Client: The target is a Costars domain-containing protein from Rhizoctonia solani, possibly just one domain of it: MVNTEKEVELLKKEIKRLGEKPPAGQPGIAVVKFGKLVLDERVNNTFEALNNTLRSAKRKGVLTFQGEMLLQGAHNNVDVVLLQDESNEQ

My starting binder is an antibody Fv, numbered sequentially along each chain: VH: QVQLVQSGAEVKKPGSSVKVSCKAFGGSFIIKSTSWVRQAPGQGLEWMGRIVHFFGLANYAQKFQGRVTLIADKSTNTAYMELSSLRSEDTAVYYCAGYFRRSGGKGKKIWGQGTMVTVSS VL: DIQMTQSPSSLSASVGDRVTITCRASQGIDIDLAWYQQKPEKAPKSLIYAASTLESGVPSRFSGSGSGTDFTLTISSLQPEDFATYYCQQYSDSPYTFGGGTKVEIK

Where does it sit?

Consultant: On a largely helical stretch and its adjoining loops. Heavy-chain CDR-H2 covers the target's hydrophobic F34, V38 and L39, while CDR-H1 and CDR-H3 meet its polar N44, N45 and E48. Both chains touch target E41, and two light-chain aspartates pair with target R42. These structures, like every change in binding we discuss, are a model's predictions rather than measurements.

Client: What does heavy-chain R50I+L57F with light-chain Y96F do?

Consultant: Predicted affinity decreases sharply, and no reliable pose emerges. Heavy-chain R50 in CDR-H2 forms a salt bridge with target E41, and light-chain Y96 in CDR-L3 hydrogen-bonds to that residue's backbone. Neither replacement can do so. Phenylalanine also adds bulk where heavy-chain L57 meets the hydrophobic patch, so the cause is ambiguous.

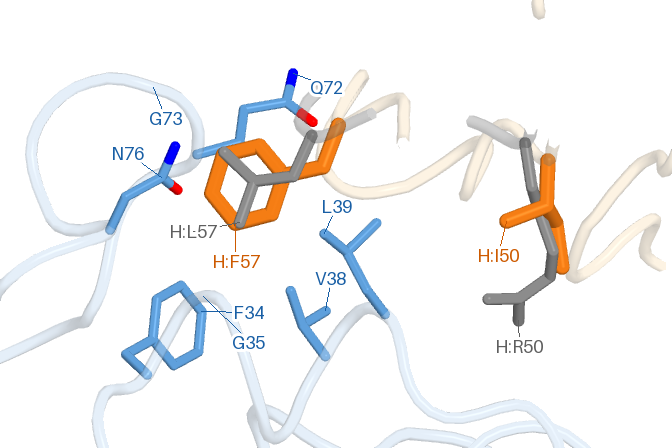
Heavy-chain R50I+L57F near target F34, V38 and L39, with old side chains gray, new ones orange and target residues blue. Dashes in these pictures mark polar contacts in a single prediction; the description keeps to bonds found in a majority of the models.

Client: How about heavy-chain F54S+F55I?

Consultant: There is a large decrease in predicted affinity, with no dependable structure. In CDR-H2, F54 rests against target N51 and L71, and F55 against target F34, V38 and N51. Removing both rings plausibly leaves that surface poorly covered.

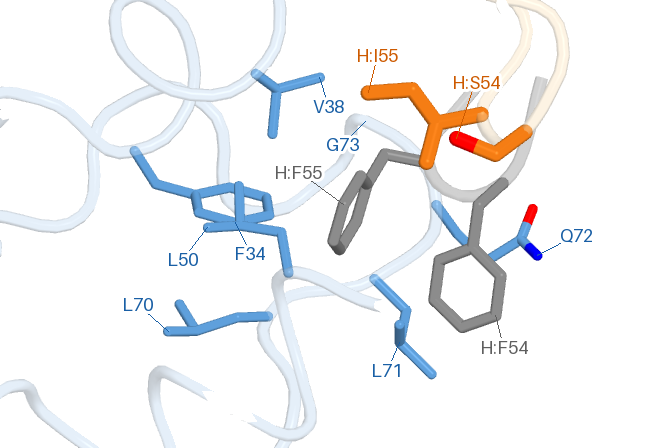
Heavy-chain F54S+F55I beside target F34, V38 and L71.

Client: And heavy-chain F54W+L57F with light-chain D32G?

Consultant: Predicted affinity decreases steeply, and the placement is uncertain. Two CDR-H2 side chains grow, which may crowd the hydrophobic patch, while glycine in CDR-L1 removes a salt bridge to target R42. Either could contribute.

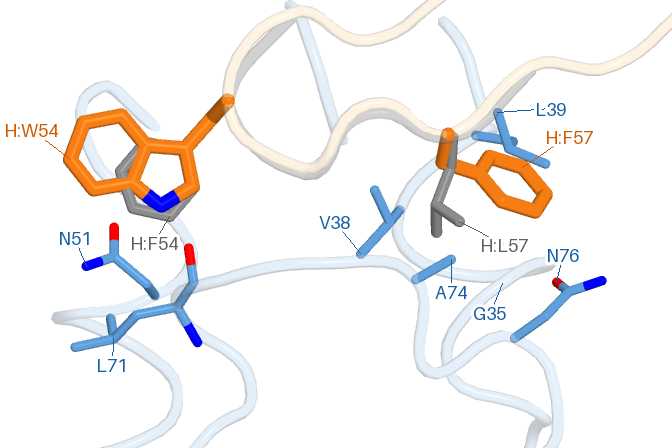
Heavy-chain F54W+L57F overlaid on the earlier pose, near target V38, L39 and L71.

Client: What happens with heavy-chain V52I+F55Y and light-chain D32E?

Consultant: This candidate greatly decreases predicted affinity and has no convincing pose. Each edit is conservative, but each enlarges a contact residue: V52 against target V38 and L39, F55 beside it, and D32 opposite target R42. Together they may exceed the available room.

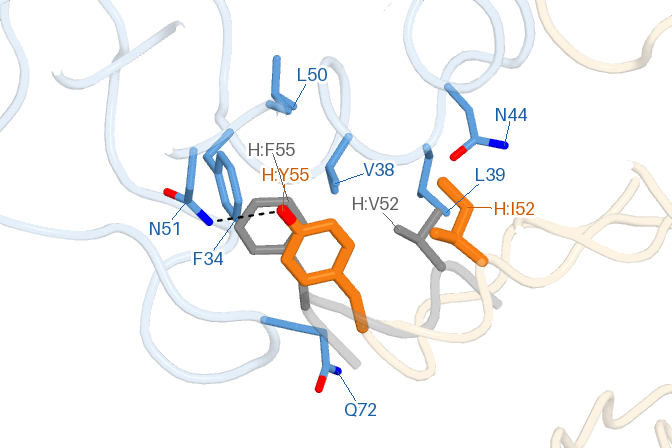
Heavy-chain V52I+F55Y near target F34, V38 and L39.

Client: What about heavy-chain F55H with light-chain Y91N?

Consultant: Predicted affinity increases, making this the incumbent. Histidine keeps a ring against target F34 and V38 and hydrogen-bonds to target N51, which phenylalanine only touches. In CDR-L3, asparagine retains tyrosine's contact with target E41 and adds a hydrogen bond. Heavy-chain S33 loses its bond to target N44, although heavy-chain K32 gains one to that backbone. Better polar pairing may explain the gain, but neither edit is tested alone.

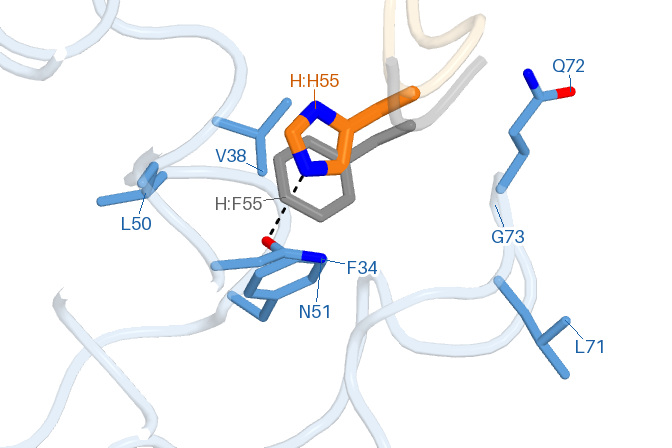
Heavy-chain F55H among target F34, V38 and N51.

Client: On that incumbent, what does heavy-chain R50Y with light-chain D93K give?

Consultant: A decrease in predicted affinity. Tyrosine hydrogen-bonds to the backbone of target L39 and E41 but gives up arginine's salt bridge to E41 and bond to N44. The binder shifts, and heavy-chain K32 loses the backbone of target F47 and E48. Light-chain position 93, in CDR-L3, has no lasting contact either way, though its charge reversal could still matter.

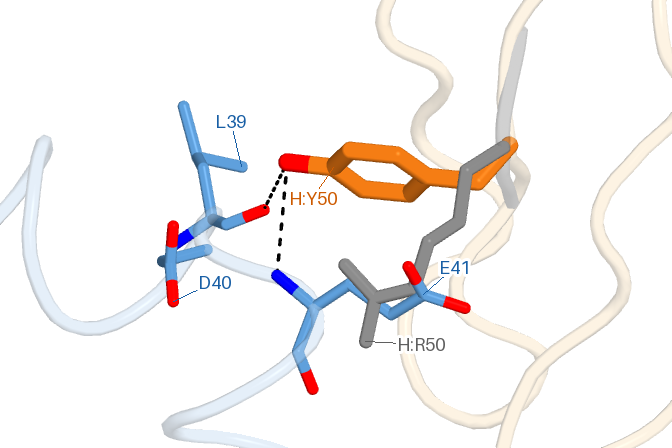
Heavy-chain R50Y by target L39, D40 and E41, with the old binder overlaid on the new pose.

Client: How does heavy-chain V52T+R101K fare?

Consultant: Predicted affinity decreases. Valine sits against target V38, L39 and N44, whereas the similarly sized but polar threonine only grazes V38 and N44. In CDR-H3, lysine keeps arginine's bond to the target N45 backbone and adds one to T46. The weaker packing may contribute, as may a lost salt bridge between heavy-chain K109 and target E41.

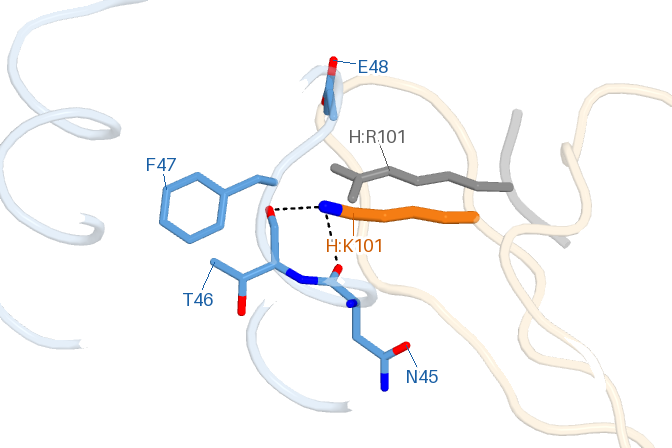
Heavy-chain R101K beside target N45, T46 and E48.

Client: And heavy-chain H55Y+S103G?

Consultant: Here predicted affinity decreases. Tyrosine keeps histidine's contacts with target F34 and V38, reaches L71 and bonds to the N51 backbone. Position 103 in CDR-H3 only brushes target E48 with either residue. The contacts don't account for the loss.

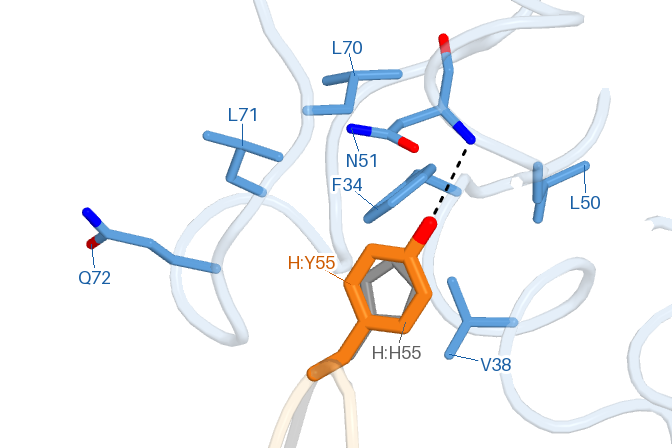
Heavy-chain H55Y among target F34, V38, N51 and L71.

Client: What comes of heavy-chain R50Y+H55F+L57N?

Consultant: Predicted affinity increases, and this becomes the incumbent, in a shifted pose. Y50 lies against target E41 without arginine's salt bridge, while heavy-chain S33 gains a hydrogen bond to E41. The restored F55 gives up the N51 bond and covers target V38, L39 and Q72. N57 trades leucine's broader packing for contact with target L39 and a bond to its backbone. Since R50Y also appears in a losing candidate, its value seems to depend on the accompanying edits.

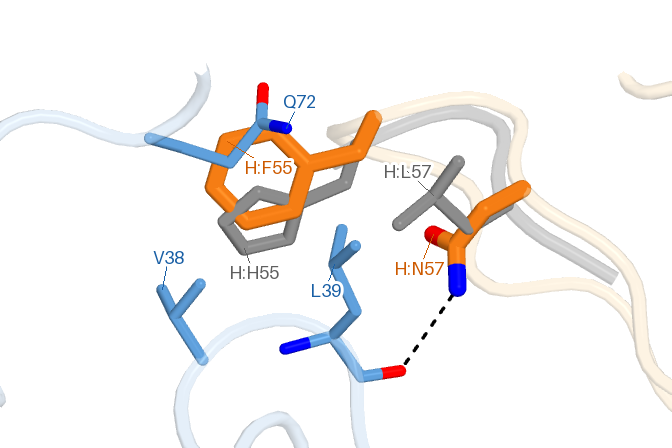
Heavy-chain H55F+L57N near target V38, L39 and Q72, with the old binder overlaid on the new pose.

Client: From there, what about heavy-chain V52N+R101H+S103N?

Consultant: Predicted affinity decreases markedly, leaving no trustworthy pose. In the incumbent, V52 rests on target E41 and N44, R101 bonds to the backbone of target N45 and T46, and S103 hardly meets the target. Asparagine may pack less well than valine, and histidine may lack arginine's reach.

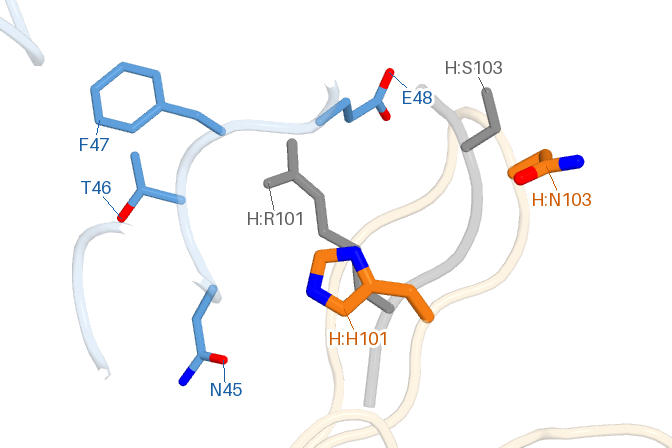
Heavy-chain R101H+S103N overlaid on the earlier pose, near target N45, T46 and E48.

Client: And heavy-chain K106P with light-chain S92T?

Consultant: An increase in predicted affinity makes this the incumbent. Heavy-chain position 106, in CDR-H3, has no stable target contact before or after. Light-chain position 92, in CDR-L3, keeps its backbone hydrogen bond to target R17. Proline and the branched threonine might steady their loops, but the contacts offer no explanation.

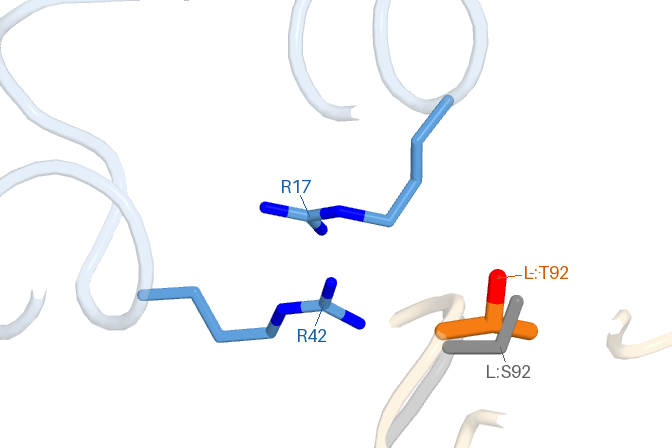
Light-chain S92T near target R17 and R42.

Client: What does heavy-chain S33R+F55H do to it?

Consultant: It strongly decreases predicted affinity, and the model cannot place the binder with confidence. S33 in CDR-H1 hydrogen-bonds to target E41 and N45, where arginine may be too large despite its complementary charge. Histidine at 55, part of an earlier gain, may be less suited to this pose, where phenylalanine covers target V38 and L39.

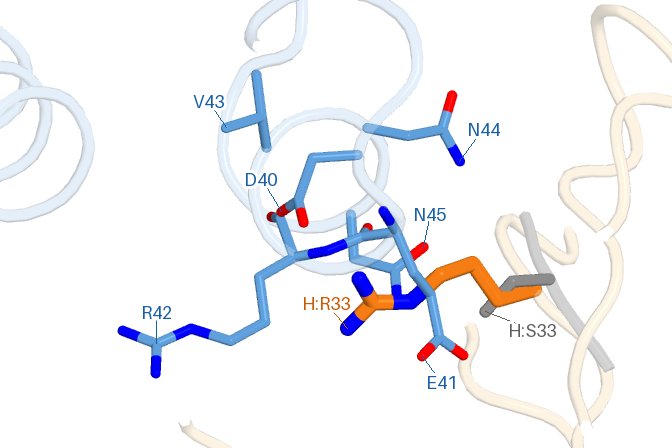
Heavy-chain S33R overlaid on the earlier pose, near target E41, N44 and N45.

Client: How about heavy-chain R101N with light-chain D30N?

Consultant: Predicted affinity decreases by a wide margin. Heavy-chain R101 bonds to the target N45 and T46 backbone and forms a salt bridge with E48; the short, neutral asparagine just skims N45. In CDR-L1, N30 loses aspartate's salt bridge to target K13, and light-chain D32 loses its own. Heavy-chain backbone bonds to target N44 and E48 also go. Removing charge pairs at two separate places is the likely cost.

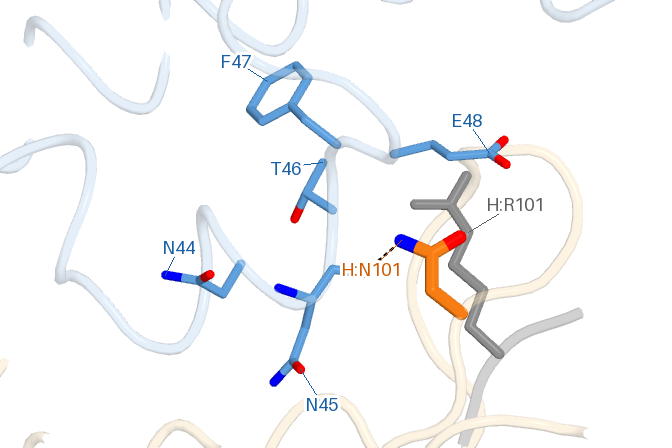
Heavy-chain R101N beside target N45, T46 and E48.

Client: What about light-chain S52D+N91Y?

Consultant: The result is a decrease in predicted affinity. Position 52 in CDR-L2 makes no consistent contact either way. Tyrosine at 91 keeps the backbone bond to target R42 and adds packing there, but heavy-chain S35 loses its bond to target E41 and heavy-chain R101 its packing against E48. The larger ring may disturb the surrounding fit, consistent with the earlier gain that includes Y91N.

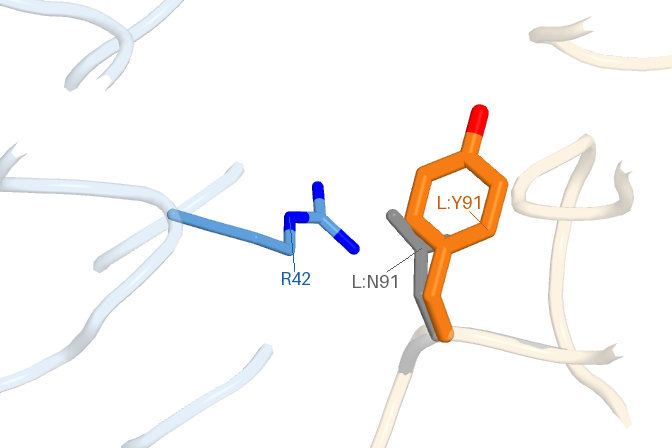
Light-chain N91Y beside target R42.

Client: And heavy-chain K32T+Y50R?

Consultant: Predicted affinity decreases heavily, with no settled pose. K32 in CDR-H1 bonds to target N44 through its backbone, which a branched threonine might reposition. Arginine replaces the ring lying against target E41, and may no longer suit the remodelled CDR-H2.

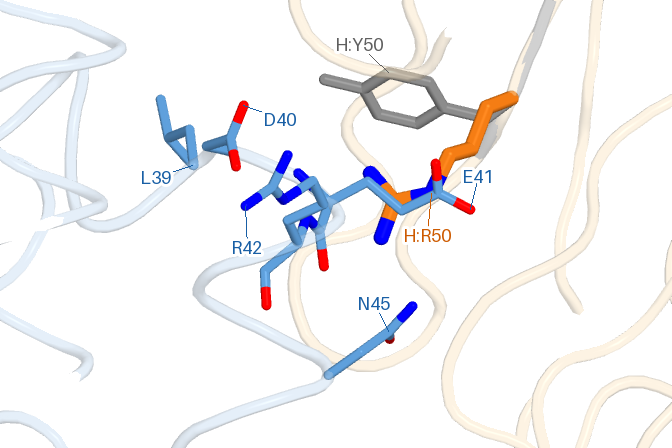
Heavy-chain Y50R overlaid on the earlier pose, near target L39, E41 and R42.

Client: What happens with heavy-chain Y50R+R102N and light-chain Y96I?

Consultant: A large decrease in predicted affinity follows. R50 touches target E41 and regains the L39 backbone bond, but not the original salt bridge. The binder moves, breaking the bonds from heavy-chain S33 to target E41 and heavy-chain K32 to target N44. Heavy-chain position 102 and light-chain position 96 make only glancing contacts before and after. Losing the incumbent's arrangement around E41 seems a plausible cause.

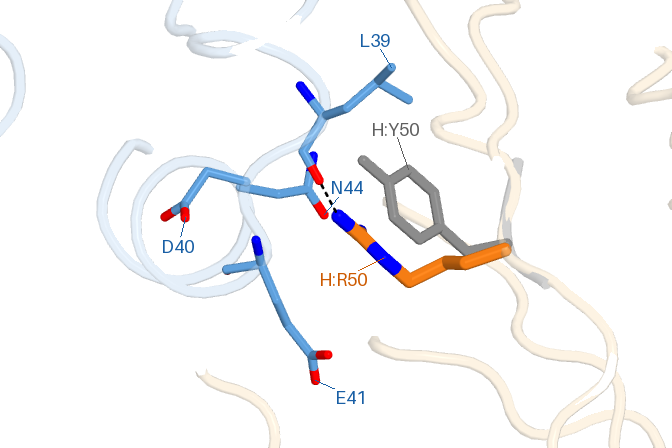
Heavy-chain Y50R near target L39, E41 and N44, with the old binder overlaid on the new pose.

Client: And heavy-chain S33G with light-chain N91S?

Consultant: Predicted affinity decreases substantially, and the pose is unresolved. Glycine removes the hydroxyl that heavy-chain S33 offers target E41 and N45. Light-chain N91 bonds to target R42 through its backbone, so serine's effect is harder to judge.

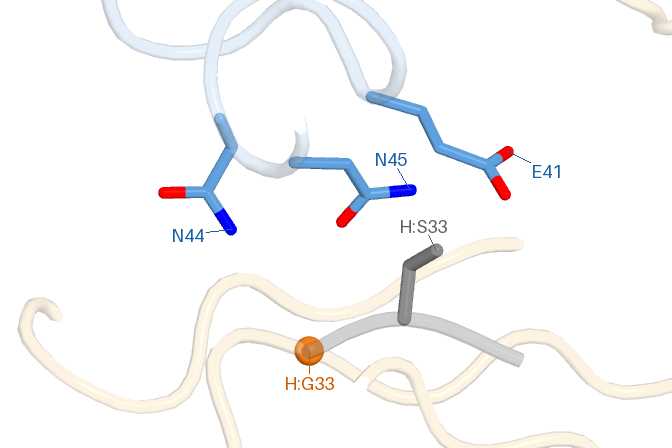
Heavy-chain S33G beside target E41, N44 and N45.

Client: Which design comes out best overall?

Consultant: The one carrying heavy-chain R50Y+L57N+K106P and light-chain Y91N+S92T, with heavy-chain F55 restored. Its predicted affinity is far above the start's, and its interface is modelled with confidence. Its sequences are: VH: QVQLVQSGAEVKKPGSSVKVSCKAFGGSFIIKSTSWVRQAPGQGLEWMGYIVHFFGNANYAQKFQGRVTLIADKSTNTAYMELSSLRSEDTAVYYCAGYFRRSGGPGKKIWGQGTMVTVSS VL: DIQMTQSPSSLSASVGDRVTITCRASQGIDIDLAWYQQKPEKAPKSLIYAASTLESGVPSRFSGSGSGTDFTLTISSLQPEDFATYYCQQNTDSPYTFGGGTKVEIK

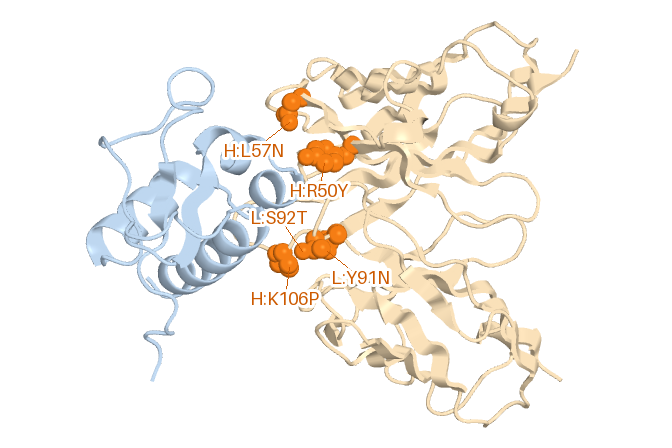
The final complex, with the target pale blue, the binder pale orange and side chains that differ from the start as orange spheres.

Client: So what does this target want from a binder?

Consultant: The predictions favor surrounding target E41 with small hydrogen-bonding side chains, heavy-chain S33 and S35, and packing from heavy-chain Y50 and V52. Target V38 and L39 suit an aromatic ring at heavy-chain 55, paired here with an asparagine at 57 that bonds to the L39 backbone. A long, positive side chain, heavy-chain R101, serves target N45, T46 and E48, while acidic light-chain D30 and D32 meet target K13 and, for D32, R42. Backbone bonds from heavy-chain K32 and G104 and light-chain N91 and T92 complete the interface.

The predictions argue against neutralizing those charge pairs, making heavy-chain 52 polar, replacing heavy-chain S33 with glycine or arginine, or adding bulk at heavy-chain 57 or light-chain 91. Every candidate combines edits, so these preferences are inferences, and heavy-chain 50 and 55 in particular are best chosen together with their neighbors.